Scientist: The target is a bacterial DUF433 domain-containing protein: MIEWNQFIVIDSDIRGGKPCIKGTRITVYDVLEYMAGGMSEPEILADFPSLKPEHLRAVLAFAAQRERRLVMAMPHETAA

The starting antibody Fv is: VH: EVQLVQSGAEVKKPGSSVKVSCKASGYTFNDRAISWVRQAPGQGLEWMGEINLKDDMTYYAQKFQGRVTITADESTSTAYMELSSLRSEDTAVYYCARIVFRRNRLDDYWGQGTLVTVSS VL: NFMLTQPHSVSESPGKTVTISCTRSSGSIGYPGVQWYQQRPGSAPTTVIYRGRNRPSGVPDRFSGSIDSSSNSASLTISGLKTEDEADYYCQSYDIDSKAWVFGGGTKLTVL

Predicted complex (target, then binder):
Amino acid sequence: MIEWNQFIVIDSDIRGGKPCIKGTRITVYDVLEYMAGGMSEPEILADFPSLKPEHLRAVLAFAAQRERRLVMAMPHETAA
Amino acid sequence: EVQLVQSGAEVKKPGSSVKVSCKASGYTFNDRAISWVRQAPGQGLEWMGEINLKDDMTYYAQKFQGRVTITADESTSTAYMELSSLRSEDTAVYYCARIVFRRNRLDDYWGQGTLVTVSS
Amino acid sequence: NFMLTQPHSVSESPGKTVTISCTRSSGSIGYPGVQWYQQRPGSAPTTVIYRGRNRPSGVPDRFSGSIDSSSNSASLTISGLKTEDEADYYCQSYDIDSKAWVFGGGTKLTVL
């Protein structure tokens, strides 16, 4: 799995502190929305020429790690 | 209403420069790319370059590298294309266009075109 | 760098179907996909297909796009031809290496 922290930065002065691709103002969420909208890797790279394939994999790695942390933190003692 | 309105037709002499403007109205200017496309009389479309306002970068076709400069002024919502060292084969209609492919949506708007005639 | 090759002209009768081809000289036609533009005389182009097979709002469903990896080509198909479809048609794709868009040479569609 790619180490996303080489490619993604959180800076409070950029996009309100949202995680961004290093060296750009493109957020992780911008890329995820394009993927969810059905855009392929080459289509996204055409729309964001400053991005590289490793940036797109880093976005997925970031999202996967974040989802895993949320699942592990869910209370399993919640009663109906 | 979304509109791209271009500056008027120009007649230029060989060796000079031309700067065509493209004013956007009816939506937010700075979250899109603005492309420039030209078409010589009776000929096909030719992509010249674009300014991508989201990554703050310009990109040019190799053929025009060194002769074309694309800029934008966000305060006036206006993009500009400047072509230098004009020759007679640069006679064409120059279009600005705003094309967005993200999220399976297309916001495709073209300016009306600007005729630039290069003659002695 | 690559070229997109289109036939210079095609013609067909109203009500019939026409297919306009667009062949990419190097690299994959589907990497990324292909856009198609319609241009009537004296007008700016308008998009009829984007990202290979998607139609913008307001484009009739008789317009369709396809990709053929084996011939490295894209096709625009117009069924139920109408006289209003008479126009020039251009394909476009992206060169990821040079970060530049490329247009095909254009095809004049005549509806007789």

Colleague: All structures and outcomes here are computational predictions, not laboratory measurements.

Scientist: Numbering each chain sequentially, with H: for heavy, L: for light and no prefix for the target, what does H:D55N do in CDR-H2?

Colleague: It is predicted to diminish binding, so the starting design remains the parent. H:Asp55 rests against target Ser50 and hydrogen-bonds to it. Asparagine is similar in size but uncharged, which suggests the charge helps, although its placement is too uncertain to interpret.

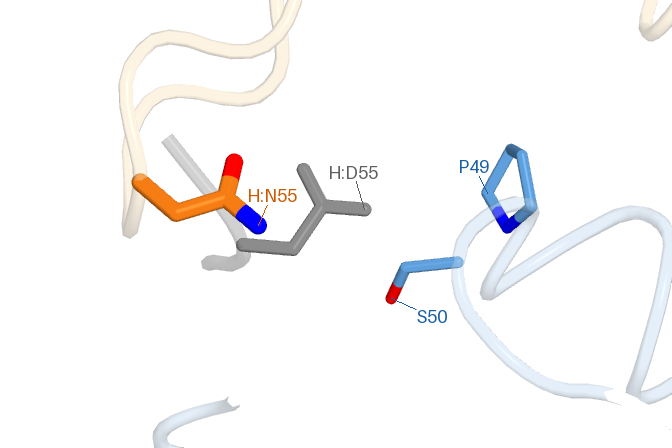
H:D55N overlaid on the parent's pose near Pro49 and Ser50, with the old side chain gray, the new one orange and target residues blue. Here and below, any dashes link polar atoms that lie close in one sampled model; the text follows the consensus of the predictions, so the two can differ.

Scientist: What about H:K54L in CDR-H2 with L:G33I in CDR-L1?

Colleague: The predicted effect is positive, and this becomes the parent. H:Lys54 forms a salt bridge with Asp30 and touches Phe48. Leucine gives up the bridge but nestles against Arg25, Ile26 and Phe48, with a backbone-to-backbone hydrogen bond to Arg25. L:Ile33 reaches Glu43, where glycine has no lasting contact. Better nonpolar packing may explain the gain, but either change could be responsible.

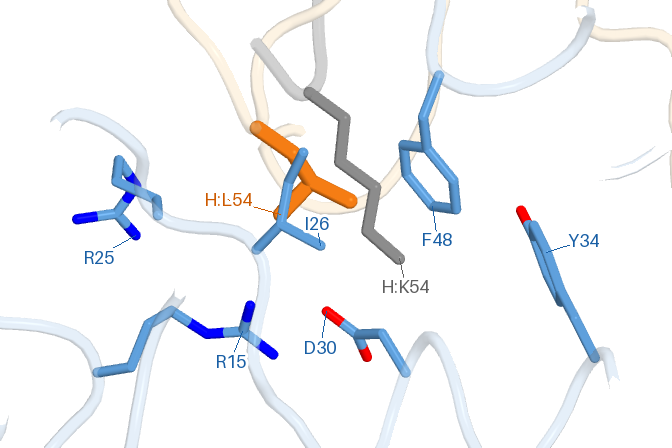
H:K54L among Arg15, Arg25, Ile26, Asp30, Tyr34 and Phe48.

Scientist: And H:D55E on that parent?

Colleague: It is predicted to boost binding and is carried forward. Aspartate touches Thr24 and hydrogen-bonds to Ser50. Glutamate lies against Phe48 and bonds to both the side chain and backbone of Ser50, so its extra methylene probably places the carboxylate better. H:Asp31 also gains a salt bridge with Arg25.

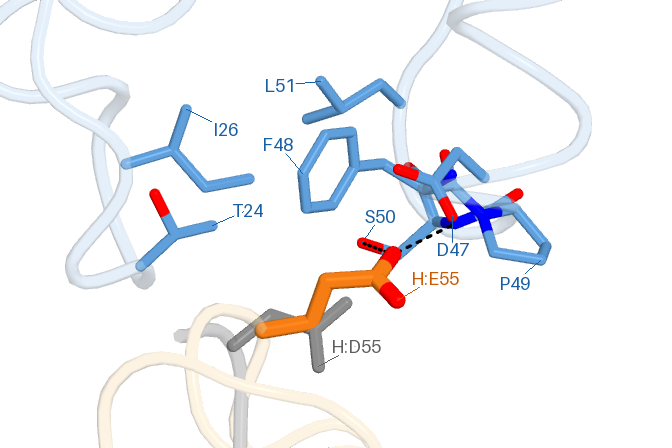
H:D55E with target residues including Thr24, Phe48 and Ser50.

Scientist: Suppose H:Glu55 stays while H:L54K and L:I33G restore the original residues.

Colleague: That variant is less likely to bind, by the model, so the parent stands. Lysine regains the Asp30 bridge and keeps the Arg25 backbone bond and Ile26 contact, but it stops packing against Arg25 and Phe48 and sits near positively charged Arg15. Glycine loses Glu43. Charge repulsion and reduced packing may both contribute.

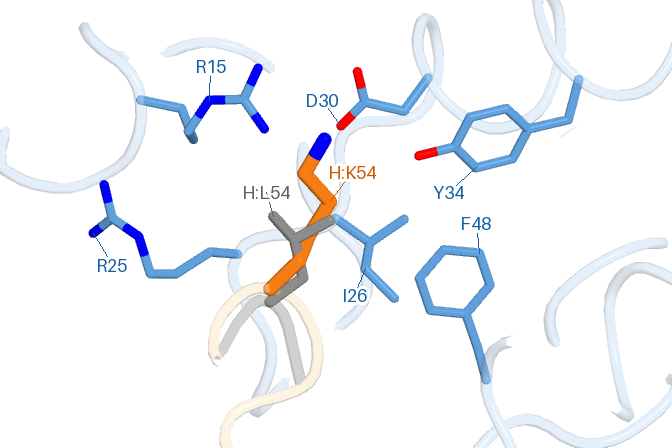
H:L54K among Arg15, Arg25, Ile26, Asp30, Tyr34 and Phe48.

Scientist: How about H:D31W in CDR-H1 with L:K99M in CDR-L3?

Colleague: The pair is predicted to be damaging and is dropped. Tryptophan forfeits the salt bridge with Arg25 and finds no stable partner. Methionine still touches Pro49 but cannot donate lysine's hydrogen bond to its backbone. H:Arg32 gains contacts with Tyr34 and Asp47, apparently without compensating for those polar losses.

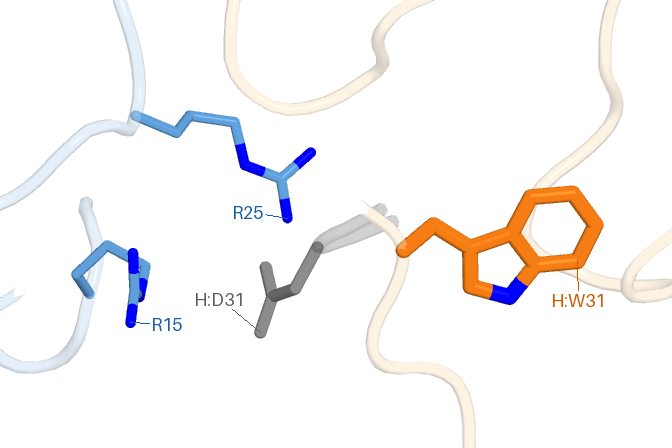
H:D31W beside Arg15 and Arg25.

Scientist: What happens with H:E55I?

Colleague: It is expected to be a much weaker binder, so glutamate stays. Isoleucine fits against Thr24, Ile26 and Phe48, but the hydrogen bonds to Ser50 vanish. Nonpolar contact seems a poor substitute for them.

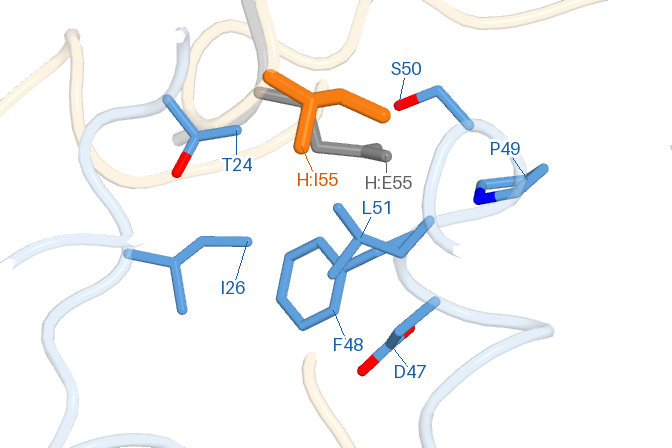
H:E55I with target residues including Thr24, Ile26, Phe48 and Ser50.

Scientist: And L:Y31Q, in CDR-L1?

Colleague: This is predicted to be tolerated, with essentially no difference, and the parent is retained. The tyrosine ring leans on Pro42, whereas glutamine makes no persistent contact. That ring contact appears dispensable.

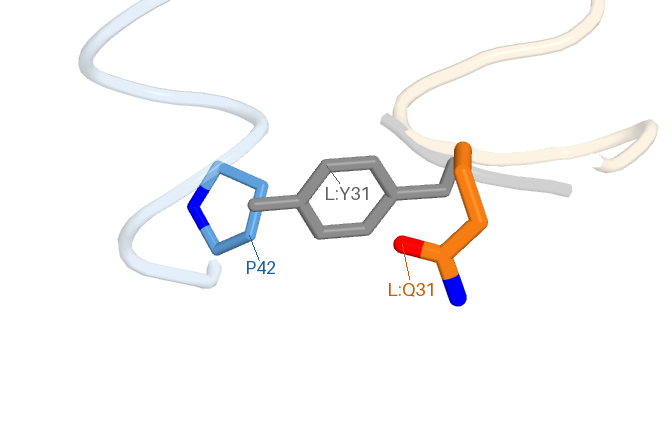
L:Y31Q beside Pro42.

Scientist: What if H:L54R is combined with H:E55I?

Colleague: The predicted effect is strongly negative, and neither is kept. The parent's leucine packing and glutamate hydrogen bonds give way to residues that cannot be placed reliably. Arginine might be repelled by Arg15, but H:E55I alone already carries a large penalty, so arginine's share is unknown.

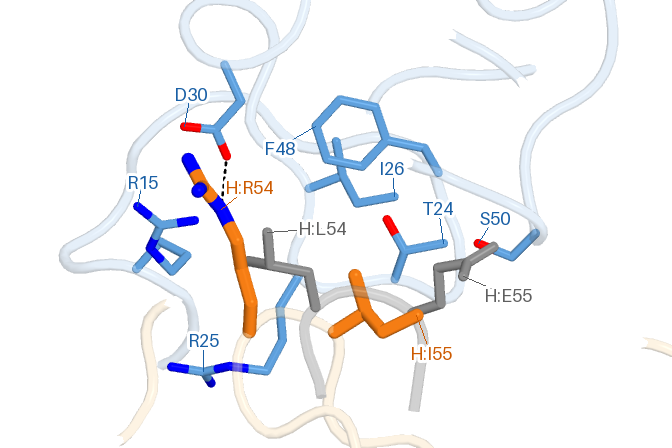
H:L54R and H:E55I with target residues including Arg15, Arg25, Asp30, Phe48 and Ser50.

Scientist: How does H:Y59F in CDR-H2 fare together with L:Y31T?

Colleague: They are predicted to diminish binding and are set aside. Phenylalanine keeps the Pro49 contact but lacks the hydroxyl that bonds to the Ser50 backbone. Threonine loses Pro42, as does neighboring L:Pro32, and the contacts of H:Asp31 with Arg25 and H:Phe101 with Met39 also go. Since L:Y31Q is tolerated, the H:Tyr59 hydroxyl is a reasonable suspect, though threonine need not behave like glutamine.

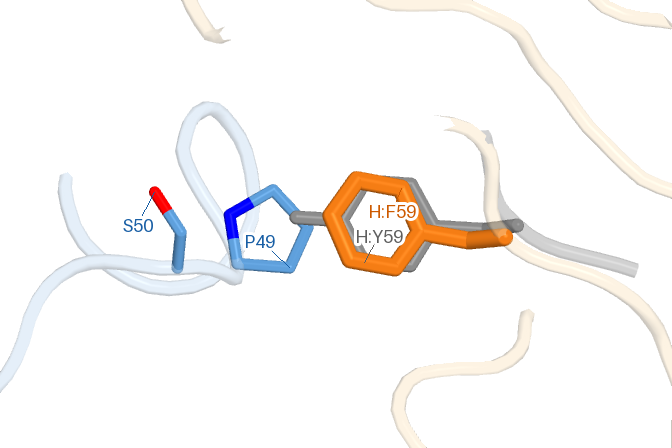
H:Y59F beside Pro49 and Ser50.

Scientist: What about H:M57Q in CDR-H2 with H:V100G in CDR-H3?

Colleague: This variant is more likely to bind, by the model, and becomes the parent. The contacts do not explain why. Methionine and glutamine both merely graze Ser50, and neither valine nor glycine holds on to the target. Glycine might let CDR-H3 settle differently, but that is conjecture, and the changes are not separated.

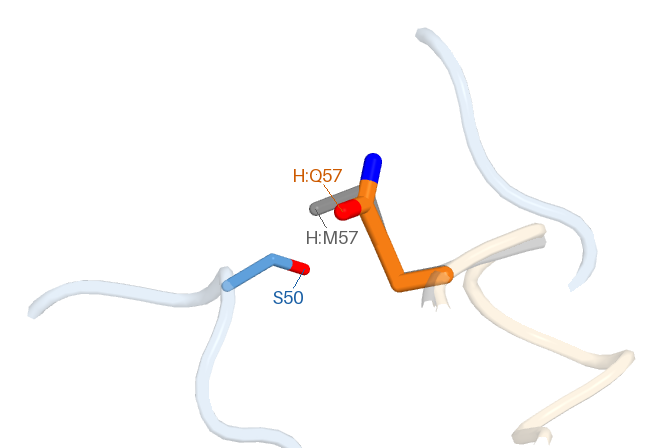
H:M57Q near Ser50.

Scientist: In this background, what does H:E55D do?

Colleague: Its predicted effect is negative, so H:Glu55 remains. Aspartate touches Thr24 and Ser50 and still hydrogen-bonds to the serine, but loses the bond to its backbone and the Phe48 contact. With the charge unchanged, this again points to the value of reach.

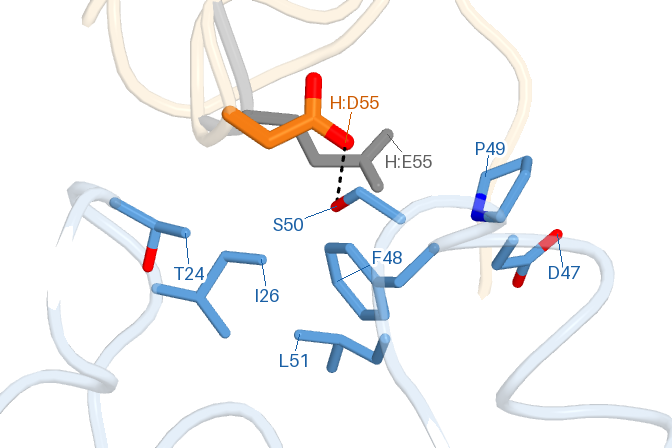
H:E55D with target residues including Thr24, Phe48 and Ser50.

Scientist: And H:L54F?

Colleague: By the model, it is far less likely to bind, and leucine stays. Phenylalanine still meets Ile26 and Phe48 but loses both the packing and the backbone bond with Arg25. H:Asn30 and H:Asp31 let go of Arg25 too. The rigid, bulkier ring may push this part of the antibody out of register, which new contacts elsewhere do not offset.

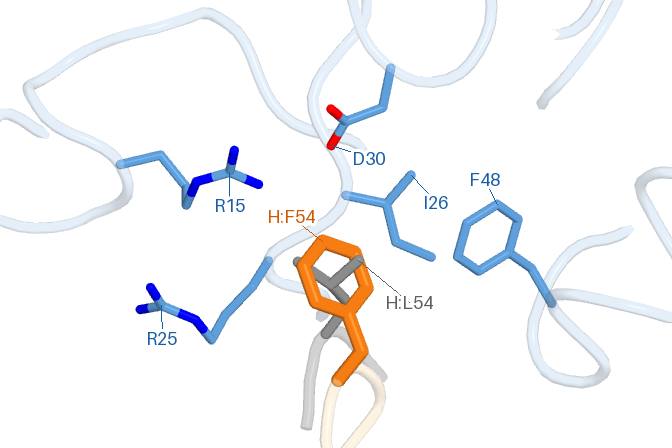
H:L54F among Arg15, Arg25, Ile26, Asp30 and Phe48.

Scientist: What comes of H:Y59L?

Colleague: It is predicted to be severely damaging, so tyrosine is kept. Leucine touches Pro49 but cannot hydrogen-bond to the Ser50 backbone. Farther away, H:Asn30 loses its bond to Arg25, and H:Asp31 its salt bridges with Arg15 and Arg25. Tyrosine's long ring and hydroxyl may together help seat the heavy chain.

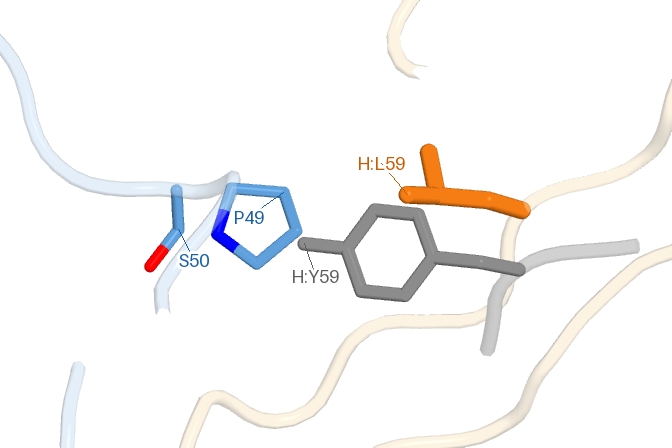
H:Y59L beside Pro49 and Ser50.

Scientist: How about H:N30S in CDR-H1 with L:A100S in CDR-L3?

Colleague: The predicted effect is about neutral, and the parent is unchanged. H:Ser30 only brushes Arg25, without the backbone hydrogen bond H:Asn30 makes, and the bridge from H:Asp31 to Arg25 disappears. Neither L:Ala100 nor L:Ser100 has a stable target contact. These particular links to Arg25 therefore seem expendable, which cautions against blaming other outcomes on them alone.

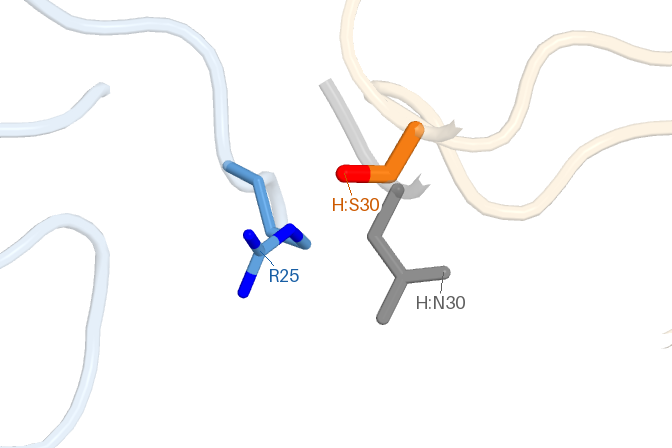
H:N30S near Arg25.

Scientist: What does H:L53H do in CDR-H2?

Colleague: The variant is expected to be a weaker binder and is not adopted. Both residues only skim Arg25, so direct contact explains little. However, H:Asn30 loses its Arg25 bond and H:Asp31 its bridges to Arg15 and Arg25, hinting that the more polar histidine disturbs the neighboring loop.

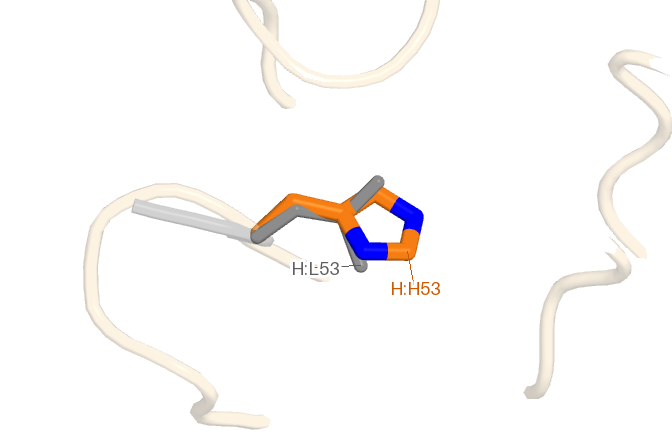
H:L53H, with no target residue near enough to be drawn.

Scientist: And L:W101L, in CDR-L3?

Colleague: That is predicted to diminish binding, so tryptophan remains. Its broad ring covers Ala46, which the smaller leucine apparently cannot reach. L:Ile96 picks up Pro42, but H:Asn30 and H:Asp31 again lose their links to the target's arginines, suggesting a shift across the interface.

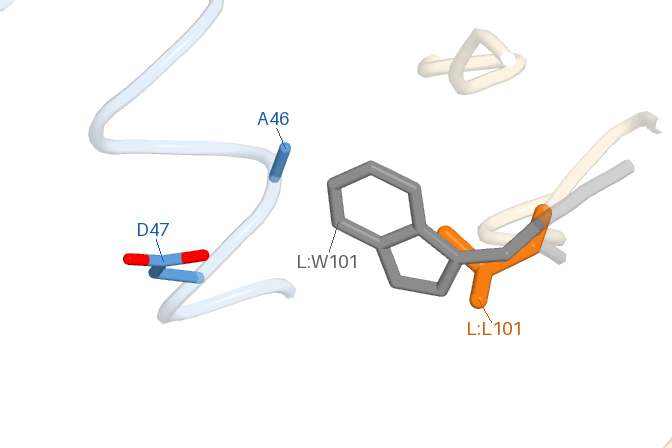
L:W101L beside Ala46 and Asp47.

Scientist: What about L:I33P in CDR-L1 with L:G52N in CDR-L2?

Colleague: Together they are predicted to be highly damaging, and the parent stands. Proline touches Glu43 as isoleucine does, and neither L:Gly52 nor L:Asn52 steadily engages the target. The losses lie nearby: L:Tyr31 and L:Pro32 leave Pro42, and L:Trp101 leaves Ala46. Adding a proline or removing a glycine restricts the backbone, so either could reshape these loops.

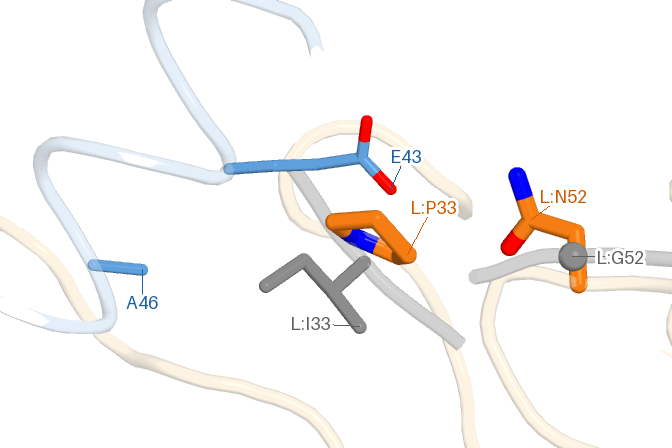
L:I33P and L:G52N with Glu43 and Ala46.

Scientist: Which design is best overall?

Colleague: The one carrying H:K54L, H:D55E, H:M57Q, H:V100G and L:G33I. It is expected to be a much stronger binder than the start, with moderate confidence in the modelled interface. Its sequence is: VH: EVQLVQSGAEVKKPGSSVKVSCKASGYTFNDRAISWVRQAPGQGLEWMGEINLLEDQTYYAQKFQGRVTITADESTSTAYMELSSLRSEDTAVYYCARIGFRRNRLDDYWGQGTLVTVSS VL: NFMLTQPHSVSESPGKTVTISCTRSSGSIGYPIVQWYQQRPGSAPTTVIYRGRNRPSGVPDRFSGSIDSSSNSASLTISGLKTEDEADYYCQSYDIDSKAWVFGGGTKLTVL

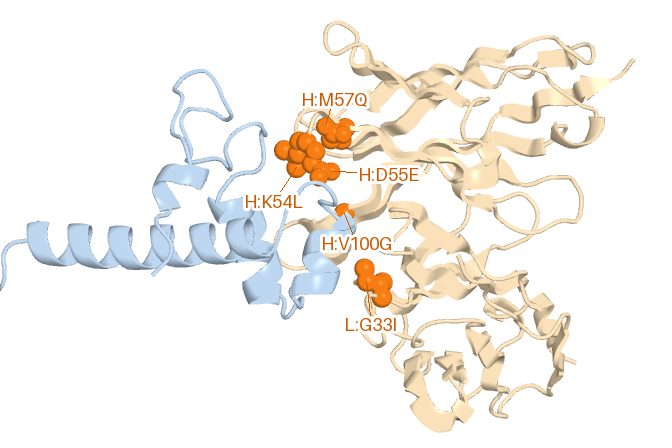
The final complex, with the target pale blue, the antibody pale orange and side chains that differ from the start as orange spheres.

Scientist: So what does this target want from a binder?

Colleague: The predictions favor a CDR-H2 that combines snug packing with well-placed hydrogen bonds. That means a medium aliphatic side chain, H:Leu54, against Arg25, Ile26 and Phe48; a long acidic one, H:Glu55, reaching Ser50; and a hydroxyl-bearing ring, H:Tyr59, spanning Pro49 and the Ser50 backbone. On the light chain, they favor the large aromatic L:Trp101 over Ala46. Support for L:Ile33 against Glu43, acidic H:Asp31 near Arg15 and Arg25, and H:Gln57 with H:Gly100 comes only from paired changes, while L:Tyr31 and H:Asn30 allow some variation.

They disfavor an aromatic and possibly a positive charge in place of H:Leu54, a shorter or uncharged replacement for H:Glu55, and leucine instead of H:Tyr59 or L:Trp101. They also argue against H:L53H and the pairing of L:I33P with L:G52N, where the changed residues' own contacts look much the same while others come apart.